Fv substitutions at the surface of YcnE

A phenylalanine set in a helix was the only aromatic residue at the site considered here on the putative monooxygenase YcnE. The binder was an antibody Fv with a heavy chain (HC) and a light chain (LC), each numbered sequentially. All structures were generated by a model, and the effects on binding were predicted from them rather than measured.

Target sequence: MIKIVAKNTVKEGKKEELLLLIKELVDKSRAEEGNISYDLCEDINDSNVLTFIEEWKDQDAIDKHNATEHFTRLVPKIGALTIAEGSEIRLYTKVL

Starting Fv: VH: EVQLVESGGGLVKPGGSLKLSCTASGFTFSLYSMSWVRQTPEKRLEWVAFIRSSGDEKYYPDTVKGRFTISRDNAENTLYLQMSSLKSEDTAIYYCARDFLGVAQYWGLGTTLTVSS VL: DIQMTQSPSSLSASLGGRVTITCKASQDAAFFIAWYQHKPGKGPRLLIHYIYYRAPGIPSRFSGSGSGRDYSFSISNLEPEDVATYYCLQSRGGMSFGAGTKLELK

Computed backbone of the complex, before any changes:
């Protein structure tokens, strides 16, 4: 079981457009067999900081996710609406 | 901390065989896909093998397909590369790498294979 | 397979300066671009993946950008520890690396 935390900051004036793309990405990613959860979260102190919090069965599930039509189409478009400065992705395994 | 330690490199004649090992620690080995990547004397990086976390799927570029076999022992936290029909162009530093999200995230220090008469 | 054309093959820059390295993919790499630092006697170090996400512990002076077939990697505020060879990687179709860029300080 692998957890992904992917922090993004939306470009000024692009939040509505970004959320429409993310809505589709979230809905389709949640339908994948190996997905345990897939959420977009907003930072309590900065509404422009939007973080994906995902949980997957294993790395094979993540590899399949990365190859999906919705990932390869939507993720580049989402990336174009975010600020590269401050972006971060971290991976975790559960211990408890 | 993630540690990957390669071993088994050496000098081999053309046509020979060699098995490389990579011992992993600091993470749950059975959750991750693994790769072998080599650096040639010309300083080019070349992917040579990939294995999924369960060991049930393996991939190779055409340059080594049929000659190299990647395998893993999840109980022993060890990755292997069995190489046969070795050629002079297989001379390289061989790195063990933990794959994640389509990238080789953590790398060992490498083990050197020299194929020469 | 997707080929990566990396340029320049070498460059020299001053401490505190900024450098940019480019990679052009033979086909759309979609999102699957990474950048590595490699120093002699060590394994390669992942700096950037998915075009612009920094790996854990990588300073913000390292950045990536691009789309389609054209990708860039930049280092600002150059430090002595940045002397290394840098490689791009595509992983959309197989894995293939750029030929590398050797960075030296003046």
């Amino acid at each position: 079981m692998i957890k992904i935390v992917a922090k993004n900051t939306v470009k000024e004036g692009k939040k509505e457009e970004l959320l429409l793309l993310i809505k589709e990405l979230v809905d389709k990613s949640r339908a994948e067999e190996g997905n345990i959860s897939y959420d977009l979260c907003e930072d309590i102190n900065d509404s422009n900081v939007l973080t994906f919090i995902e949980e997957w069965k294993d790395q094979d599930a993540i590899d399949k996710h990365n190859a999906t039509e919705h990932f390869t189409r939507l993720v580049p478009k989402i990336g174009a609406l975010t600020i590269a400065e401050g972006s971060e992705i971290r991976l975790y395994t559960k211990v408890l | 901390e993630v540690q990957l330690v390669e071993s088994g490199g050496g000098l081999v004649k053309p046509g020979g065989s060699l098995k490389l090992s990579c011992t992993a620690s600091g993470f749950t080995f059975s959750l991750y896909s693994m790769s072998w990547v080599r650096q040639t004397p010309e300083k080019r990086l070349e992917w040579v093998a990939f294995i999924r976390s369960s060991g049930d799927e393996k991939y190779y570029p055409d340059t080594v397909k049929g000659r190299f076999t990647i395998s893993r022992d999840n109980a022993e936290n060890t990755l292997y590369l069995q190489m046969s029909s070795l050629k002079s162009e297989d001379t390289a530093i061989y790195y063990c790498a933990r794959d994640f999200l389509g990238v080789a995230q953590y790398w060992g220090l490498g083990t050197t294979l020299t194929v020469s008469s | 397979d997707i080929q990566m054309t990396q340029s320049p093959s070498s460059l020299s820059a001053s401490l505190g300066g900024r450098v940019t390295i480019t990679c052009k993919a033979s086909q759309d790499a979609a999102f699957f671009i990474a950048w590595y630092q490699h120093k002699p006697g060590k394994g390669p170090r992942l700096l950037i993946h998915y075009i612009y996400y920094r790996a854990p512990g990588i300073p913000s002076r390292f950045s990536g950008s691009g789309s389609g077939r054209d990708y860039s990697f930049s280092i600002s505020n150059l430090e002595p520890e940045d002397v290394a060879t840098y490689y791009c990687l595509q992983s959309r179709g197989g894995m293939s690396f750029g030929a590398g860029t050797k960075l030296e300080l003046k």

The starting Fv, which could not be placed reliably on the target, was the first working design. Each mutant was made from the working design of the moment and compared with it.

1. With HC Y32N in CDR-H1 and LC Y53D in CDR-L2, the modelled interface deteriorated. Both substitutions traded an aromatic ring for a short polar side chain. Neither parent nor mutant had a dependable binding position, so contacts could not explain the result. The starting Fv was kept.

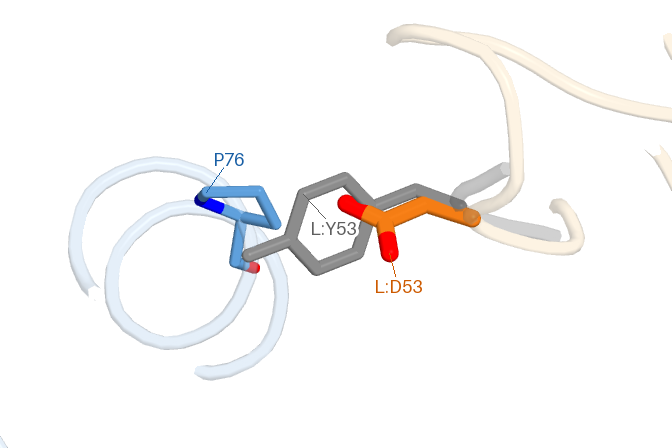
LC Y53D near target P76, with the old binder laid onto the new pose, the old side chain gray, the new one orange and the target blue. Here and below, any dashes link polar atoms that lie close in one sampled model; the text follows the consensus of the predictions, so the two can differ.

2. HC Y32S, LC F31L in CDR-L1 and LC Y53D together made the modelled interface deteriorate. This mutant also shed aromatic surface, but its placement was again too uncertain to reveal a cause. It was not retained.

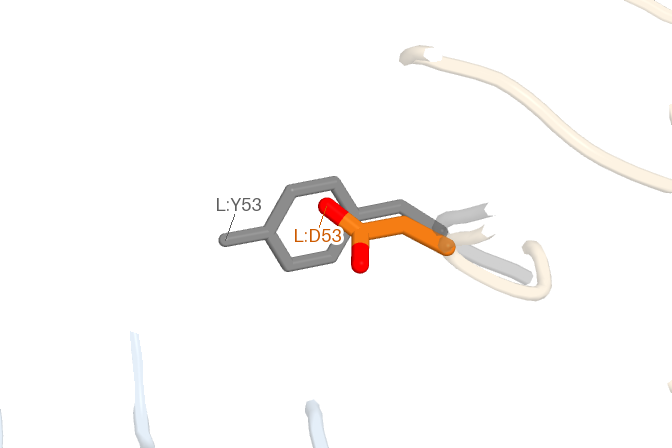
LC Y53D with the old binder laid onto the new pose and no target residue close enough to draw.

3. HC S33R in CDR-H1 and LC Y52R in CDR-L2 improved the modelled interface, and a credible pose emerged. HC R33 lay against target Q59 and D63, forming a salt bridge with the aspartate. LC R52 hydrogen-bonded to target T82 and rested against A84 in the same loop. Arginine's reach and hydrogen-bond donors plausibly suited both patches, although the separate contributions were unknown. Both substitutions entered the working design.

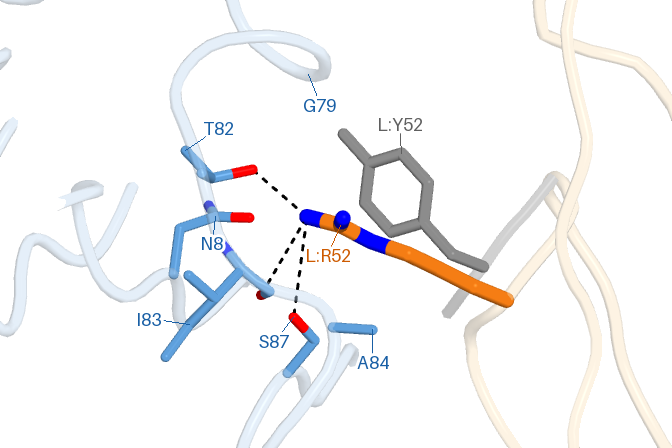
LC Y52R among target N8, G79, T82, I83, A84 and S87.

4. After HC Y32F and HC D99G in CDR-H3, the modelled interface improved. The tyrosine had only grazed target Q59 and T93, whereas the phenylalanine, lacking the hydroxyl, settled against the nonpolar target I2. HC position 99 hydrogen-bonded to target Q59 through its backbone before and after, so that bond did not need the acidic side chain. HC R33 lost some packing against target D63. The pair was carried forward.

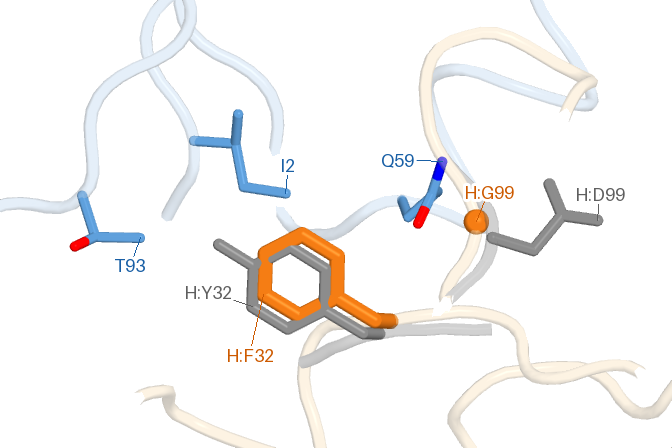
HC Y32F and HC D99G with target I2, Q59 and T93.

5. The mutant carrying HC F32N and LC Y50D in CDR-L2 showed a large deterioration of the modelled interface and no longer had a reliable pose. HC F32 had covered target I2, while LC Y50 had hydrogen-bonded to target N66 and leaned on I89. Short polar side chains were probably poor replacements for rings beside these isoleucines. The working design was unchanged.

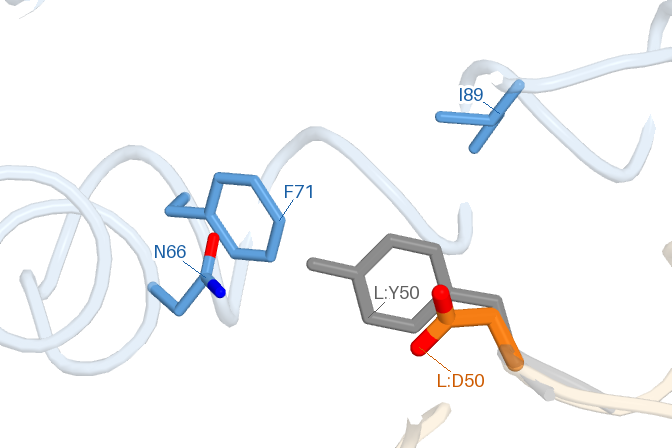
LC Y50D with target N66, F71 and I89.

6. LC F31I was combined with LC P56E in CDR-L2, and the modelled interface deteriorated sharply. LC F31 had contacted target F71 and V75 on a helix, and LC P56 had rested against target R90 on a strand. The mutant could not be positioned with confidence. Glutamate might have been expected to pair with that arginine, but nothing suggested a benefit. The loss could not be assigned to either substitution, and both were dropped.

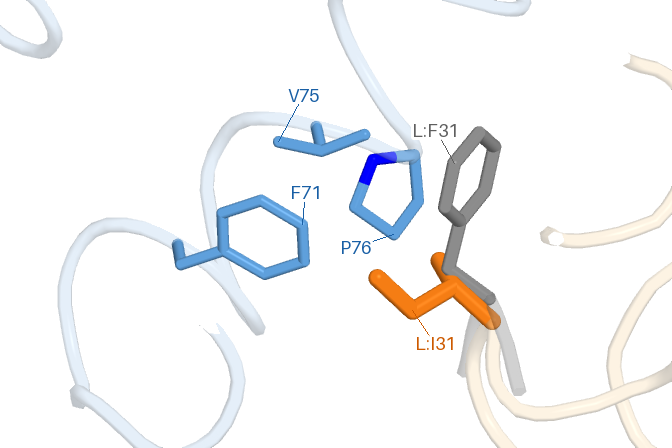
LC F31I with target F71, V75 and P76.

7. Under HC F32N and HC G99S, the modelled interface deteriorated. HC N32 gave up the contact with target I2, and both new residues merely brushed target Q59. Backbone hydrogen bonds from HC L31, R33 and position 99 to that glutamine disappeared, as did the packing of HC L101 against target I89. HC F100 gained contact with target Q59, but the mutant was discarded. A pose survived HC F32N here, which hinted that LC Y50D had contributed to the collapse in mutant 5.

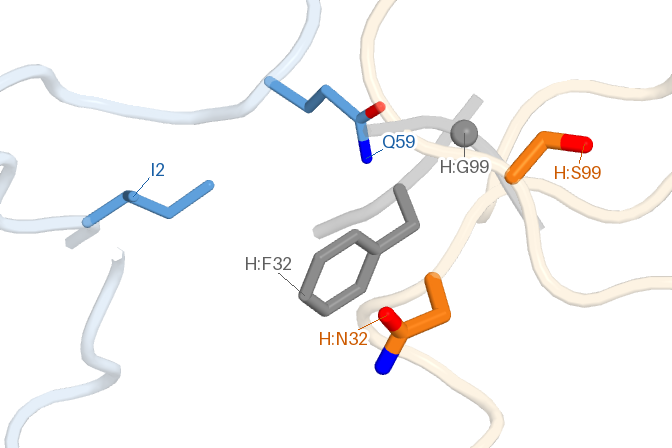
HC F32N and HC G99S with target I2 and Q59.

8. HC T28P in CDR-H1 and LC F31V gave an improved modelled interface. The threonine had made no lasting contact, while the proline ring sat against target T93. LC V31 kept the phenylalanine's contacts with target F71 and V75 and added P76, so a compact side chain seemed sufficient for this hydrophobic patch. Because valine resembles isoleucine, the result cast some suspicion on LC P56E in mutant 6, without settling the matter. This mutant became the working design.

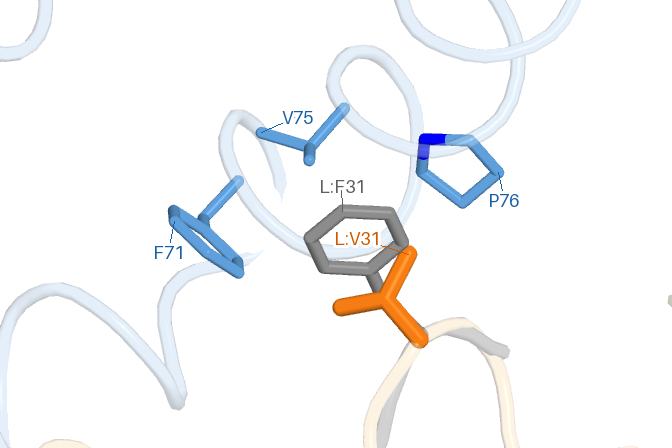
LC F31V with target F71, V75 and P76.

9. When HC K58S in CDR-H2 accompanied HC F100Y in CDR-H3, the modelled interface improved. HC position 58 stayed clear of the target with either residue, and the tyrosine lay against target L91 just as the phenylalanine had. The contacts therefore did not explain the gain. Both substitutions were kept.

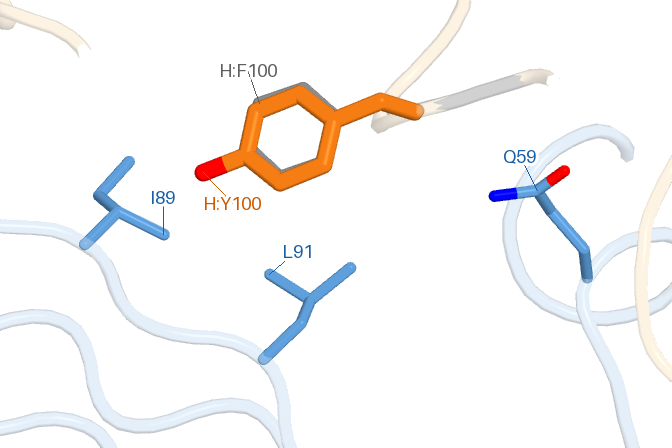
HC F100Y with target Q59, I89 and L91.

10. HC V103A in CDR-H3, LC A29I in CDR-L1 and LC A55I in CDR-L2 jointly improved the modelled interface. None of these positions consistently touched the target before or after, so the effect was presumably indirect, perhaps through loop shape. HC L31 gained contact with target D58, and HC R33 shifted its packing from target D63 to Q59. Meanwhile, HC G99 lost its backbone bond to target Q59, LC F32 left target T72, and HC D56 approached the similarly charged target D60. All three substitutions joined the working design.

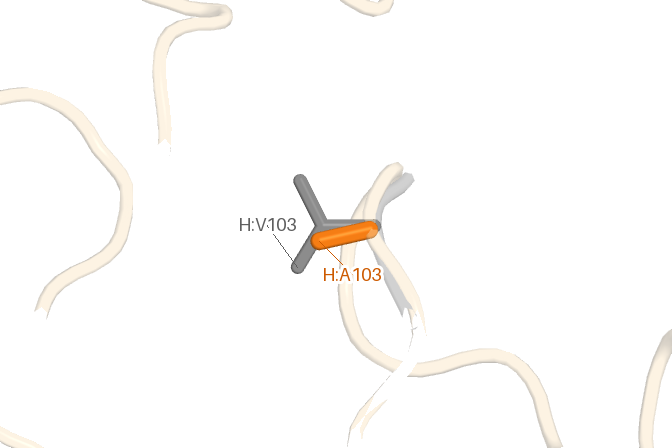
HC V103A, with no target residue close enough to draw.

11. With HC R33Q and LC Y53R, the modelled interface deteriorated greatly. HC Q33 kept the backbone bond to target Q59 and hydrogen-bonded to D60, but being neutral it could not preserve the salt bridge with D63. LC Y53 had bonded to target N8 and stretched across S87, E88 and I89. The arginine kept the contacts with target N8 and I89 and bonded to S87 and the K7 backbone, but no longer packed against S87 or E88. LC H49 also lost target I89, although HC L101 gained it. The new hydrogen bonds apparently could not make up for the salt bridge, the ring or both, and the mutant was set aside.

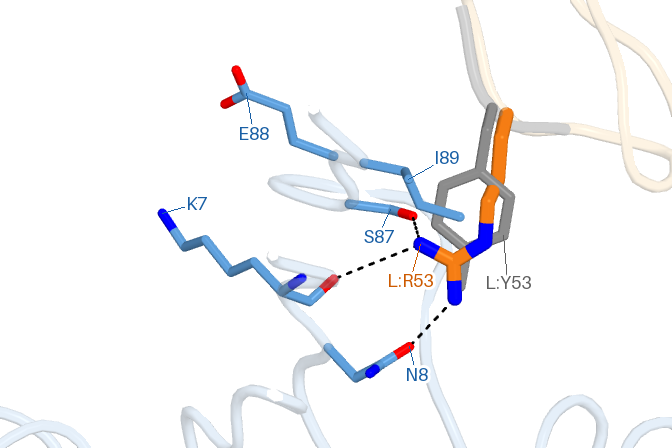
LC Y53R with target K7, N8, S87, E88 and I89.

12. HC R52Y in CDR-H2, paired with LC V31Y, caused the modelled interface to deteriorate. HC Y52 still touched target D60 and removed a positive charge from beside target K64, but it also gave up any attraction to the aspartate. LC Y31 retained target V75 and P76 while losing F71, suggesting an awkward fit for the larger, more polar side chain. Elsewhere, HC F32 moved from target I2 to Q59. Neither substitution was adopted.

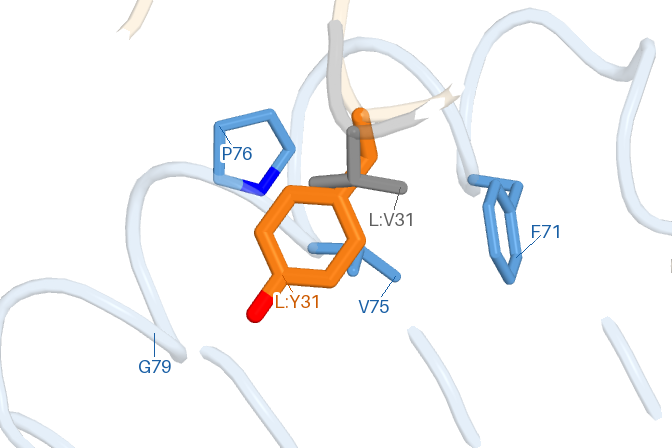
LC V31Y with target F71, V75, P76 and G79.

13. LC F32M in CDR-L1 and LC Y53F left the modelled interface essentially unchanged. Methionine met target N66 and F71 as the phenylalanine had. LC F53 kept the packing along target S87, E88 and I89 but had no hydroxyl to bond with N8, which suggested that the ring mattered more than that bond. HC L101 gained target I89, and LC R52 lost its bond to the target I83 backbone. The working design stayed in place.

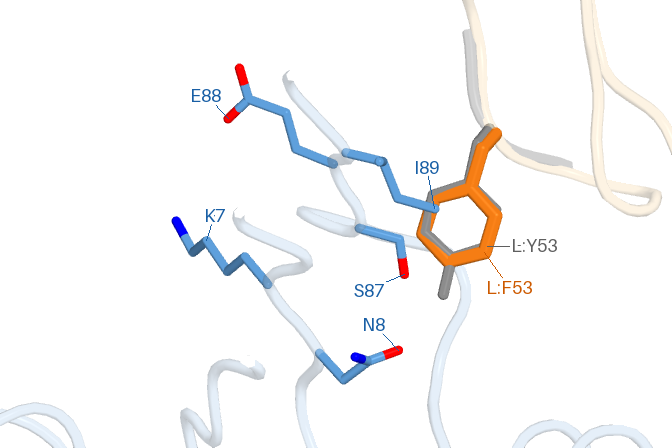
LC Y53F with target K7, N8, S87, E88 and I89.

14. Following HC R52V and HC G99H, the modelled interface deteriorated. Valine maintained contact with target D60, and histidine, like glycine, only skimmed target Q59. HC L31 lost target I2 and D58, and HC R33 lost its backbone bond to target Q59. As in mutant 7, adding a side chain at HC position 99 may have disturbed neighbouring CDR-H1. As in mutant 12, removing the charge near target K64 brought no net benefit. The mutant was not kept.

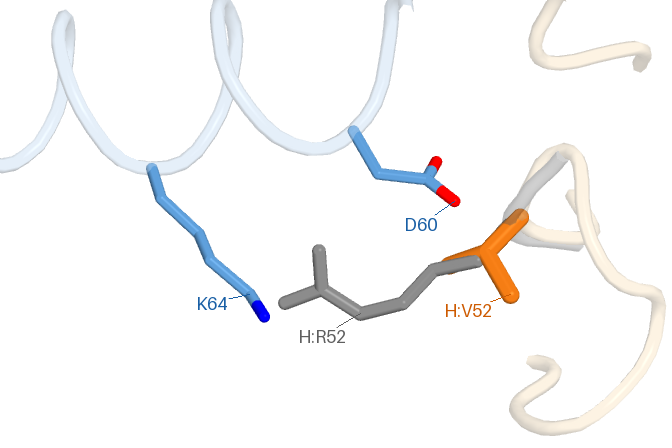
HC R52V with target D60 and K64.

15. HC A104L in CDR-H3 together with LC A30V in CDR-L1 improved the modelled interface. The LC alanine had scarcely reached target T72 and P76, and valine's extra methyl groups appeared to close the gap. HC L104 made no persistent contact itself, but nearby HC Y100 gained a backbone bond to target Q59 and HC L101 reached target I4. LC Y50 lost contact with target F71, and LC R92 with T72. Both substitutions were taken into the working design.

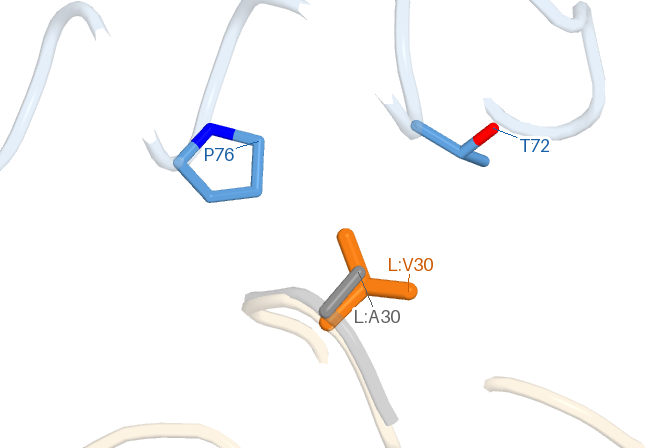
LC A30V with target T72 and P76.

16. HC G102A and HC Q105A in CDR-H3, with LC R92K in CDR-L3, produced no appreciable change in the modelled interface. HC A102 came only fleetingly against target N66, and the other two positions remained off the target. Backbone bonding to target Q59 passed from HC R33 and Y100 to HC L101, while LC V31 lost target F71. The working design was retained.

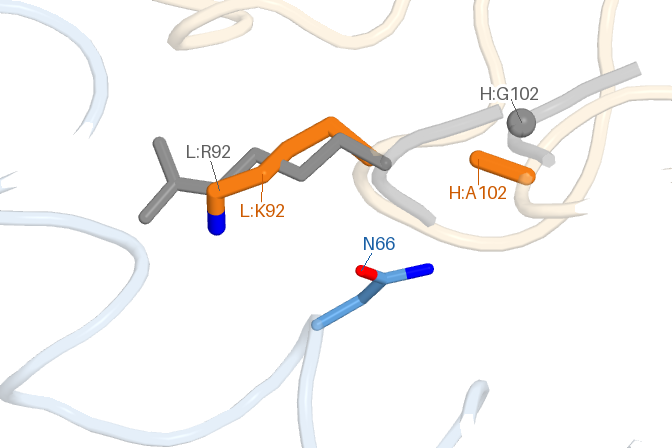
HC G102A and LC R92K with target N66.

Mutant 15 was the best design overall, with a confidently modelled interface and far better predicted binding than the starting Fv. It carried HC T28P, Y32F, S33R, K58S, D99G, F100Y, V103A and A104L, together with LC A29I, A30V, F31V, Y52R and A55I.

Final Fv: VH: EVQLVESGGGLVKPGGSLKLSCTASGFPFSLFRMSWVRQTPEKRLEWVAFIRSSGDESYYPDTVKGRFTISRDNAENTLYLQMSSLKSEDTAIYYCARGYLGALQYWGLGTTLTVSS VL: DIQMTQSPSSLSASLGGRVTITCKASQDIVVFIAWYQHKPGKGPRLLIHYIRYRIPGIPSRFSGSGSGRDYSFSISNLEPEDVATYYCLQSRGGMSFGAGTKLELK

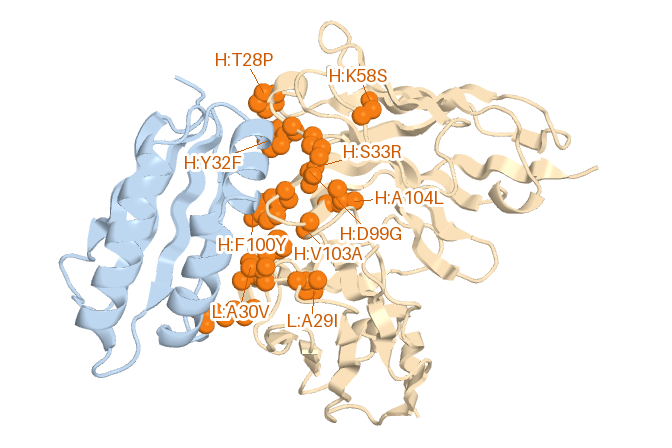
The final complex, with the target pale blue, the binder pale orange and side chains that differ from the start as orange spheres.

The predictions favored hydrophobic coverage of the target's strands and helix, bordered by polar anchors, although no substitution was tested alone. On the strands, they favored HC L31 and F32 against target I2, HC P28 against T93, and HC Y100 and L101 over the patch of I4, I89 and L91. Aromatic rings at LC positions 50 and 53 suited target I89, with the hydroxyl at 53 apparently optional. Around target F71, T72 and P76, the favored arrangement was compact valines at LC positions 30 and 31 beside phenylalanine or methionine at 32.

At the polar edges, the predictions favored HC R33 for the salt bridge to target D63, LC R52 for hydrogen bonds to the loop from target T82 to S87, and HC R52 beside target D60. Target Q59 was held through the binder's backbone, and glycine was the preferred residue at nearby HC position 99. The changes to avoid, judged from the combinations in which they appeared, were short polar replacements for the contacting rings, loss of HC R33 or R52, added bulk at HC position 99, tyrosine at LC position 31, arginine at LC position 53 and possibly glutamate in place of LC P56.